# Mutating a minibinder against a BAG domain protein

The target, a BAG domain protein from Strongyloidea: MNFKDNDKILIMGKVSSSLKDDPGFSALVAYEKANLVGLQKQHEQIESDLSAMELNFLDVQKSLEMVKRMEKRLANFTETSMKHLEALDGLSIIGELTSEAQAVRNREKRKSLIDGINTLLNGNDKHVRRLEEYKKKLLGEIIE

The starting binder, 80 residues long: QPLPPLSEEELKKMSEEELQKYPREFAKAQLLEFNFFQEDEDEDEDEDDDDEDEAAFAFFRKLADFIKHIQEIIEKAARQ

Computed backbone of the complex, before any changes:
């Protein structure tokens, strides 16, 4: 064995107190990739579909059918997002081998994901209000 | 059976009133051929029909894209 292998072993001892290989951090990254990327895409698709509905090219009755379907999508988005918040809050991210520095990083990563979901929830609340305004417009067209 | 898009030549022959109605009439014709928008509003609509909702929005997106395309043609023709 040469001396560089021994130096590498000592360095790996210090590196093993870092960072990317922590099970808690890896669980957060895996959660993000598995669940939250899709959530972001769903939010973007809802925005696009709502904008297309506001082109108002369907008759009133078919437009109200699309409103009913969108109301369901928005409620499901809220429910799914809230389940993700619960899951992130309950995720075990600090174990017996987690250093204090890594615990701080894991908590910061979880907070970042939670903040991202809350941003999407706030956007979804705006979609709900846009849809309600659109629905009132359609109902006013029927009354006329 | 997709309706073919009207050419720019055909659109130029239409009156202004027809041009403003065409996207809506095209959408109505396409929706009559695609049966996921039922006017009788079956009582089973609130069952687990997430696949039907996704199909409805997928079809709706294609129709919206076509309508936007037609509106661009109409606006282009009106500016000449």

The target's site has a hydrophobic patch around Met53, Phe57, Leu58 and Met66, flanked by basic Lys62, Arg69, Lys72 and Arg73 and acidic Asp49. The binder meets it with its second and third helices.

All structures here are predicted, and every verdict on binding is computed from them, not measured. Each trial mutates the best design so far and is compared with it.

## Trial 1: aspartate 50 to methionine

Problem. Binder Asp50 forms a salt bridge with target Lys72. Does the mutation undermine what the design already does well?

Solution. No, predicted binding keeps pace, and the starting design stays. Methionine loses the bridge and only grazes target Asn76, so this charge pair seems dispensable.

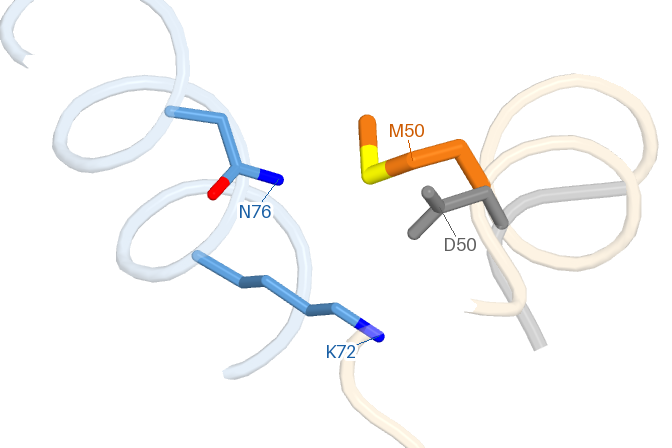
Aspartate 50 to methionine near target Lys72 and Asn76, with the old side chain gray, the new one orange and target residues blue. Dashes in these pictures mark polar contacts in a single prediction; the text follows the consensus of the predictions, so the two can differ.

## Trial 2: glutamate 41 to aspartate, glutamate 52 to serine, arginine 61 to tyrosine, isoleucine 67 to valine

Problem. Binder Glu41 has no steady contact, and Glu52 grazes target Arg69. Binder Arg61 packs against target Gln45 and pairs with Asp49, while binder Ile67 touches target Phe57. Do these mutations improve binding?

Solution. No, predicted binding worsens, and they are dropped. No reliable pose emerges. Losing the arginine's salt bridge may matter, but four simultaneous mutations obscure the cause.

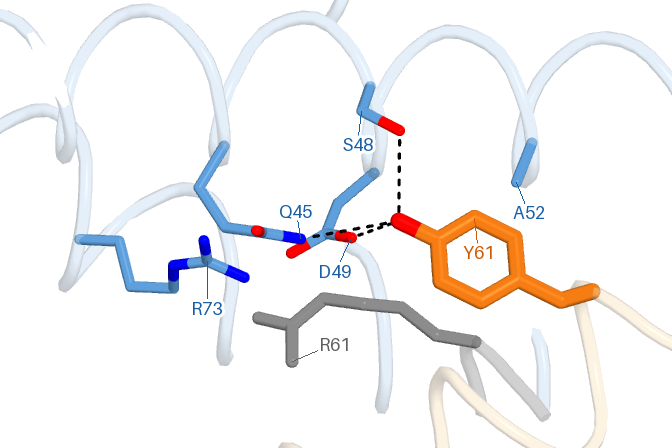
Arginine 61 to tyrosine near target Gln45, Asp49 and Arg73.

## Trial 3: alanine 27 to tyrosine, phenylalanine 57 to glutamate

Problem. Binder Ala27 touches target Phe57. The binder's own Phe57 nestles among target Asp49, Met66, Arg69, Met70 and Arg73. Briefly, what happens to binding?

Solution. The pair impairs predicted binding and is discarded. The model cannot place the binder confidently. A charge probably suits the methionines poorly, and tyrosine may crowd alanine's space.

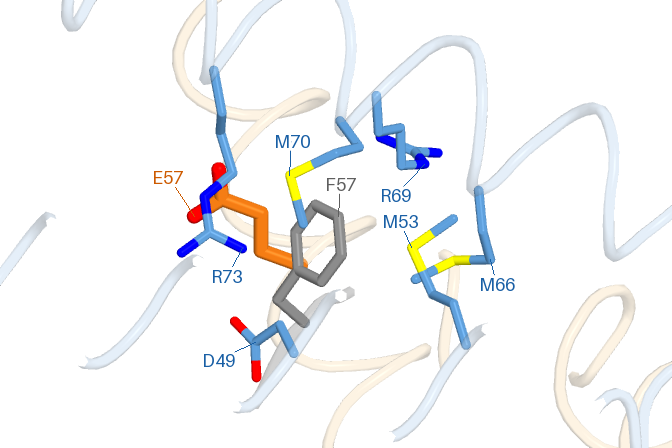
Phenylalanine 57 to glutamate, overlaid on the earlier pose, near target Met66, Arg69 and Met70.

## Trial 4: lysine 28 to histidine, aspartate 50 to threonine

Problem. Binder Lys28 brushes target Asp59, and binder Asp50 pairs with target Lys72. Do the mutations favor or disfavor binding?

Solution. Neither, by prediction, so the starting design stays. Neither new residue makes a steady contact. Binder Arg24 loses hold of target Asn56 and Phe57, while binder Phe37 reaches target Lys62. Again Asp50 looks optional.

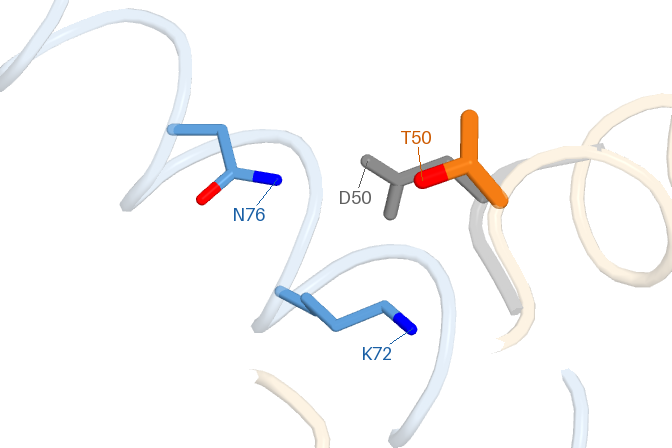
Aspartate 50 to threonine near target Lys72 and Asn76.

## Trial 5: phenylalanine 60 to leucine

Problem. Binder Phe60 rests against target Ala52, Met53, Phe57, Leu58 and Met66. In which direction does the mutation push binding?

Solution. Nowhere: predicted binding stays about level, and phenylalanine remains. Leucine keeps only target Leu58 and Met66, and neighboring contacts rearrange. A smaller hydrophobic side chain apparently suffices.

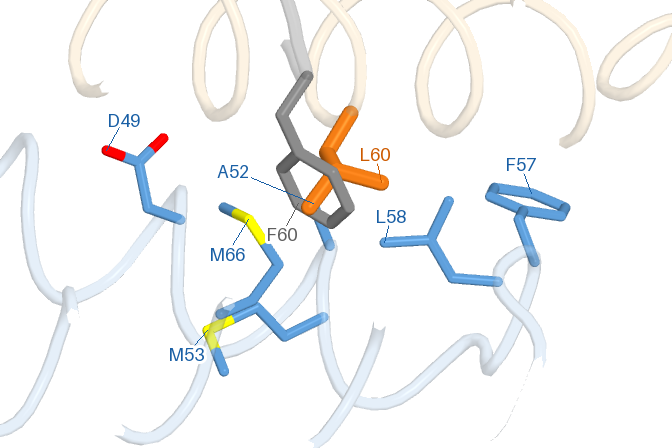
Phenylalanine 60 to leucine near target Met53, Leu58 and Met66.

## Trial 6: lysine 28 to threonine, phenylalanine 60 to lysine

Problem. Binder Lys28 skims target Asp59, while binder Phe60 sits in the hydrophobic patch. Do the mutations undermine the design?

Solution. Yes, predicted binding falls, and both are dropped. The pose becomes uncertain. Burying a charge is costly, making Lys60 the likelier cause, though it is not tested alone.

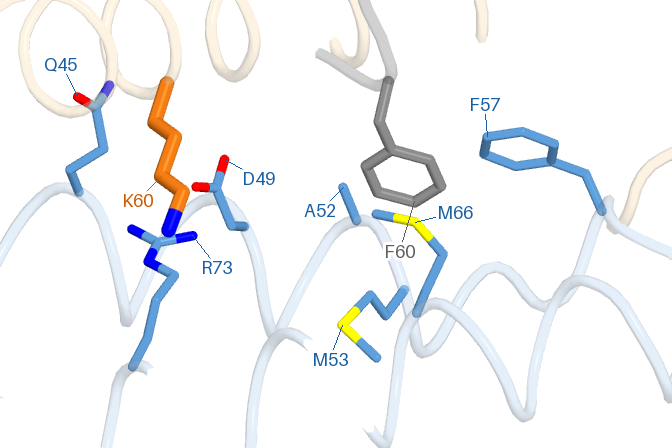
Phenylalanine 60 to lysine, overlaid on the earlier pose, near target Met53, Phe57 and Met66.

## Trial 7: leucine 31 to lysine, aspartate 49 to tyrosine, alanine 56 to glutamate, phenylalanine 57 to aspartate

Problem. Binder Leu31 touches target Leu58 and Lys62, and binder Asp49 pairs with target Lys72. Binder Ala56 meets target Arg69, and binder Phe57 lies against target Met66 and Met70. Does this set improve binding?

Solution. No, predicted binding is worse, and the set is rejected. No dependable pose results. Three nonpolar contact residues become charged, which plausibly spoils the packing.

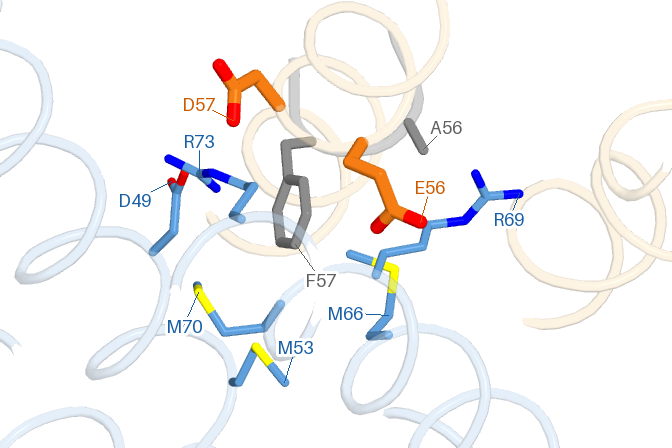
Phenylalanine 57 to aspartate and alanine 56 to glutamate, overlaid on the earlier pose, near target Met66 and Arg69.

## Trial 8: glutamate 47 to arginine, arginine 61 to leucine

Problem. Binder Glu47, in a loop, has no steady contact. Binder Arg61 pairs with target Asp49 but sits near the like-charged Arg73. Briefly, the effect on binding?

Solution. Predicted binding suffers, and the pair is dropped. The binder's placement is unclear. As in trial 2, the arginine's salt bridge may be missed, although a new positive charge at 47 could also repel this basic site.

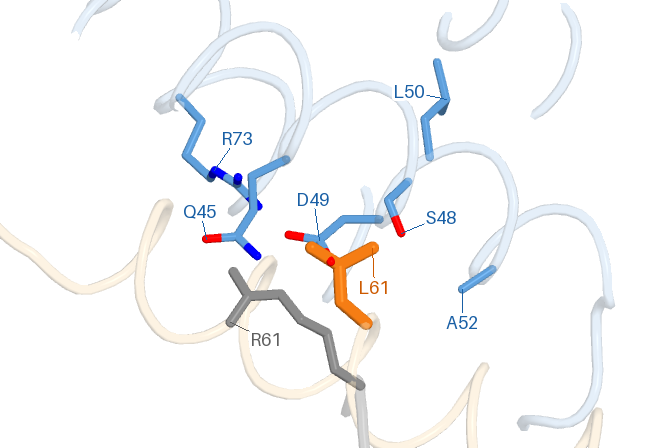
Arginine 61 to leucine, overlaid on the earlier pose, near target Gln45, Asp49 and Arg73.

## Trial 9: glutamate 47 to aspartate, alanine 56 to phenylalanine

Problem. Binder Glu47 has no lasting partner, and binder Ala56 touches target Arg69. Do the mutations favor or disfavor binding?

Solution. They do neither in the model, and the starting design stays. Asp47 remains unengaged, while Phe56 reaches target Met66 as well as Arg69. There is apparently room for a ring, but added contact need not bring a gain.

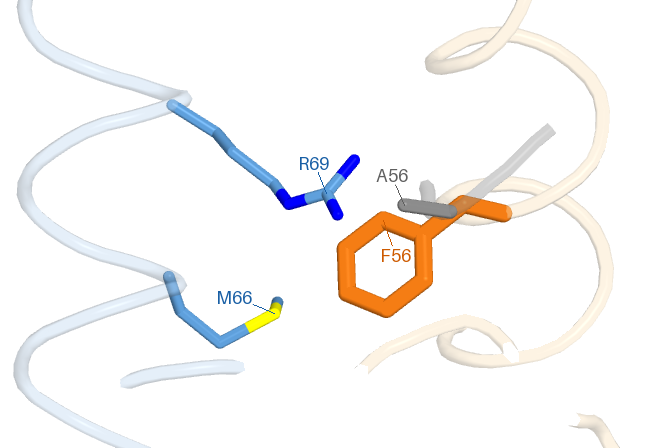
Alanine 56 to phenylalanine near target Met66 and Arg69.

## Trial 10: lysine 28 to asparagine, lysine 68 to tyrosine

Problem. Binder Lys28 grazes target Asp59, and binder Lys68 lies against target Leu55. Which way do the mutations push binding?

Solution. Upward, by prediction, and this becomes the best design so far. Asn28 brushes target Leu58 and Asp59, Tyr68 packs against target Leu55, and binder Phe37 reaches target Lys62. A ring may cover leucine better than lysine does, but the mutations cannot be credited separately.

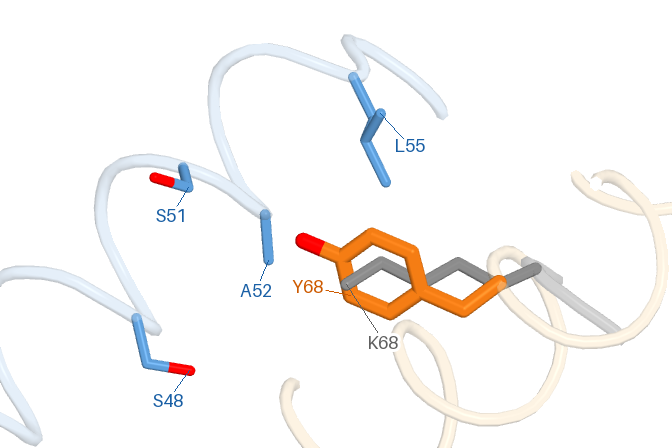
Lysine 68 to tyrosine near target Ser51, Ala52 and Leu55.

## Trial 11: alanine 27 to valine, phenylalanine 57 to histidine

Problem. Binder Ala27 touches target Phe57, and binder Phe57 sits among the target's methionines and arginines. Do the mutations undermine the best design so far?

Solution. Yes, predicted binding drops sharply, and both are discarded. No trustworthy pose remains. Histidine may be too polar despite its ring, or valine too bulky.

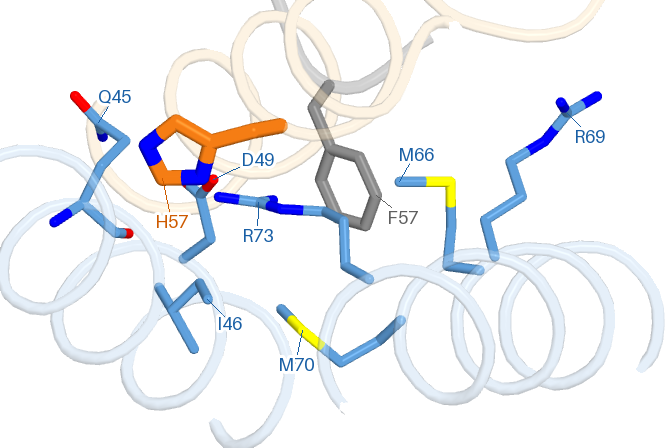
Phenylalanine 57 to histidine, overlaid on the earlier pose, near target Met66, Met70 and Arg73.

## Trial 12: leucine 31 to methionine

Problem. Binder Leu31 packs against target Leu58 and Lys62. Does the mutation improve binding?

Solution. Yes, predicted binding improves, and Met31 is kept. It touches the same partners, but binder Asn28 now packs against target Leu58 and hydrogen-bonds to the backbone of target Phe57. Binder Phe57 adds target Met53, while binder Phe37 disengages. Flexible methionine may let the helix settle more snugly.

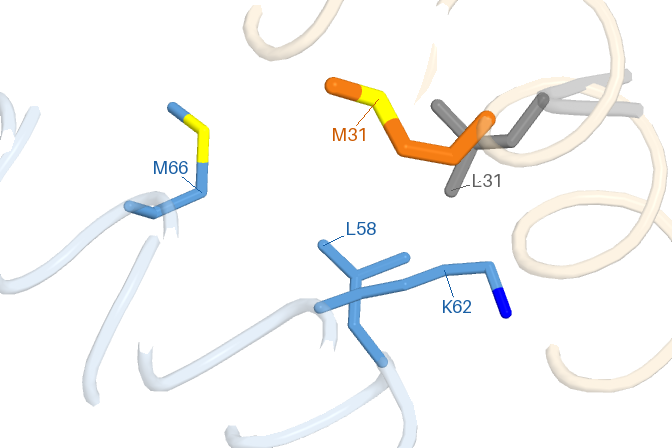
Leucine 31 to methionine near target Leu58, Lys62 and Met66.

## Trial 13: arginine 24 to asparagine, glutamate 52 to proline, alanine 56 to serine, phenylalanine 57 to isoleucine

Problem. Binder Arg24 touches target Phe57 and hydrogen-bonds to the backbone of Asn56. Binder Glu52 grazes target Arg69, which binder Ala56 packs against. Binder Phe57 contacts the target's methionines. Briefly, what follows for binding?

Solution. Predicted binding is severely impaired, and the set is dropped. The model finds no convincing pose. Proline may disrupt the helix, and isoleucine may fill the ring's space poorly.

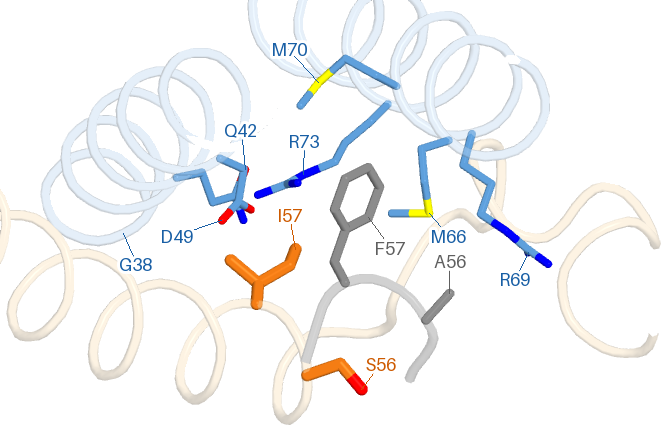
Phenylalanine 57 to isoleucine and alanine 56 to serine, overlaid on the earlier pose, near target Met66 and Arg69.

## Trial 14: leucine 32 to aspartate, alanine 56 to valine

Problem. Binder Leu32 only skims target Lys62, and binder Ala56 touches target Arg69. Do the mutations favor or disfavor binding?

Solution. They favor predicted binding, and both carry forward. Asp32 forms a salt bridge with target Lys62, and Val56 packs against target Met66 and Arg69. Binder Glu52 now pairs with that arginine, while binder Asp49 loses its bridge to target Lys72. Since Phe56 reached the same partners without benefit, the new charge pairs may matter more, though neither mutation is isolated.

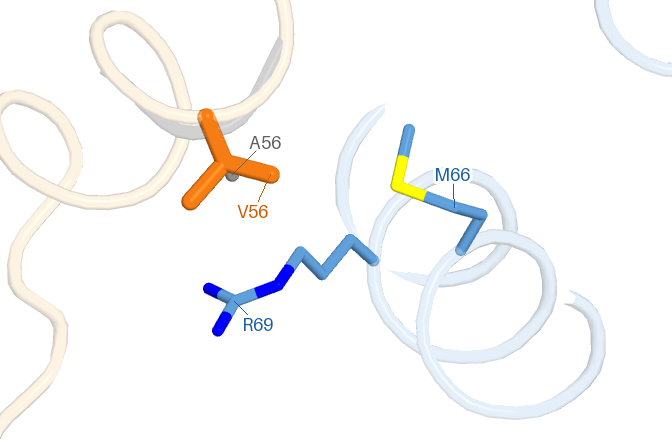
Alanine 56 to valine near target Met66 and Arg69.

## Trial 15: proline 2 to alanine, glutamate 16 to isoleucine, proline 23 to isoleucine, alanine 77 to lysine

Problem. None of these binder residues steadily touches the target. In which direction do the mutations push binding?

Solution. Upward in the prediction, and all four are kept. Only Ile23 reaches the target, grazing its Phe57. Binder Asn28 gains packing against target Asp59, while binder Arg24 and Arg61 lose some packing. These contacts hardly explain the gain; removing a proline may steady the second helix.

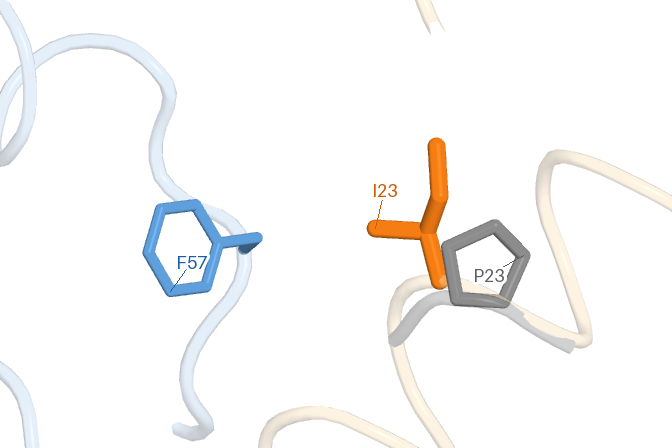
Proline 23 to isoleucine near target Phe57.

## Trial 16: isoleucine 23 to arginine, alanine 27 to arginine, phenylalanine 60 to tyrosine, alanine 64 to glycine

Problem. All four binder residues border target Phe57, Ile23 only lightly, and Phe60 also covers the surrounding hydrophobic patch. Do the mutations undermine the best design so far?

Solution. Yes, predicted binding is far worse, and none is kept. The pose is unresolved. Two charges and a hydroxyl probably spoil the nonpolar lining around the target's ring, and glycine may loosen the helix.

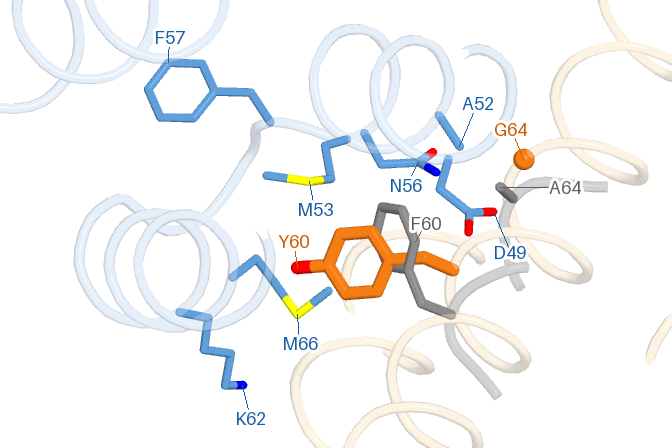
Phenylalanine 60 to tyrosine and alanine 64 to glycine near target Ala52, Met53 and Phe57.

## Trial 17: asparagine 28 to serine, aspartate 49 to tryptophan, phenylalanine 57 to tyrosine, tyrosine 68 to tryptophan

Problem. Binder Asn28 hydrogen-bonds to the backbone of target Phe57 and Asp59, and binder Asp49 grazes target Lys72. Binder Phe57 lies against target Met66 and Met70, and binder Tyr68 against target Leu55. Do these mutations improve binding?

Solution. No, predicted binding falls steeply, and they are rejected. Yet Trp49 packs against target Arg69, Lys72, Arg73 and Asn76, Tyr57 hydrogen-bonds to the backbone of target Met66, and Trp68 keeps target Leu55. Ser28 trades the backbone bonds for one to target Lys62, and binder Asp50 loses its salt bridge. Losing those backbone bonds or burying a hydroxyl may outweigh the new contacts.

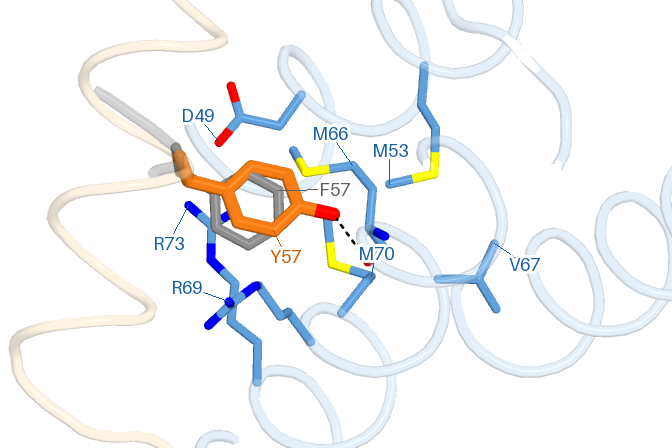
Phenylalanine 57 to tyrosine near target Met53, Met66 and Met70.

## The final design

The best design overall comes from trial 15. It combines the mutations of trials 10, 12, 14 and 15, has a confidently modelled interface, and is predicted to bind far better than the start.

Its sequence: QALPPLSEEELKKMSIEELQKYIREFANAQMDEFNFFQEDEDEDEDEDDDDEDEAVFAFFRKLADFIYHIQEIIEKKARQ

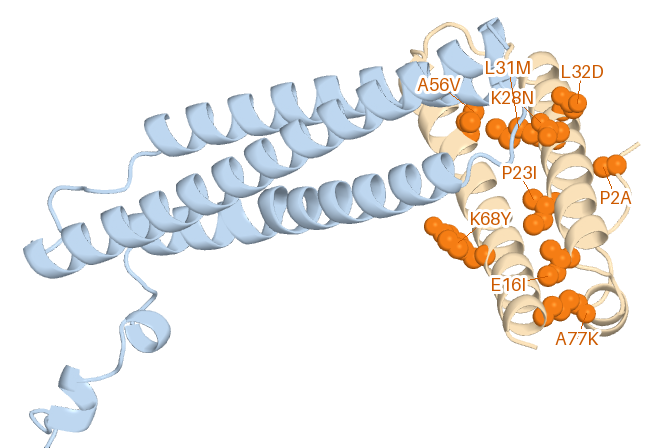
The final complex, with the target pale blue, the binder pale orange and side chains that differ from the start as orange spheres.

## What this target wants

The predictions favor a hydrophobic center. Keep binder Phe57 against target Met66 and Met70: every variant replacing it fares worse, though always alongside other mutations. Binder position 60 accepts phenylalanine or leucine, and binder Ala27, Leu63, Ala64 and Ile67 complete the nonpolar lining around target Phe57. Methionine at binder position 31 is the only gain traced to a single mutation.

Around that center, the favored design has Asn28 bonding to the target's loop backbone, Val56 against target Met66 and Tyr68 against target Leu55. Binder Asp32, Glu52 and Asp53 answer the target's Lys62, Arg69 and Lys72, and binder Arg61 pairs with target Asp49. The charge on binder Asp50 appears optional.

The predictions argue against charged or polar groups in the center, bulk at binder position 27, and probably proline or glycine within the contacting helices. Extra contacts alone are no assurance of stronger predicted binding.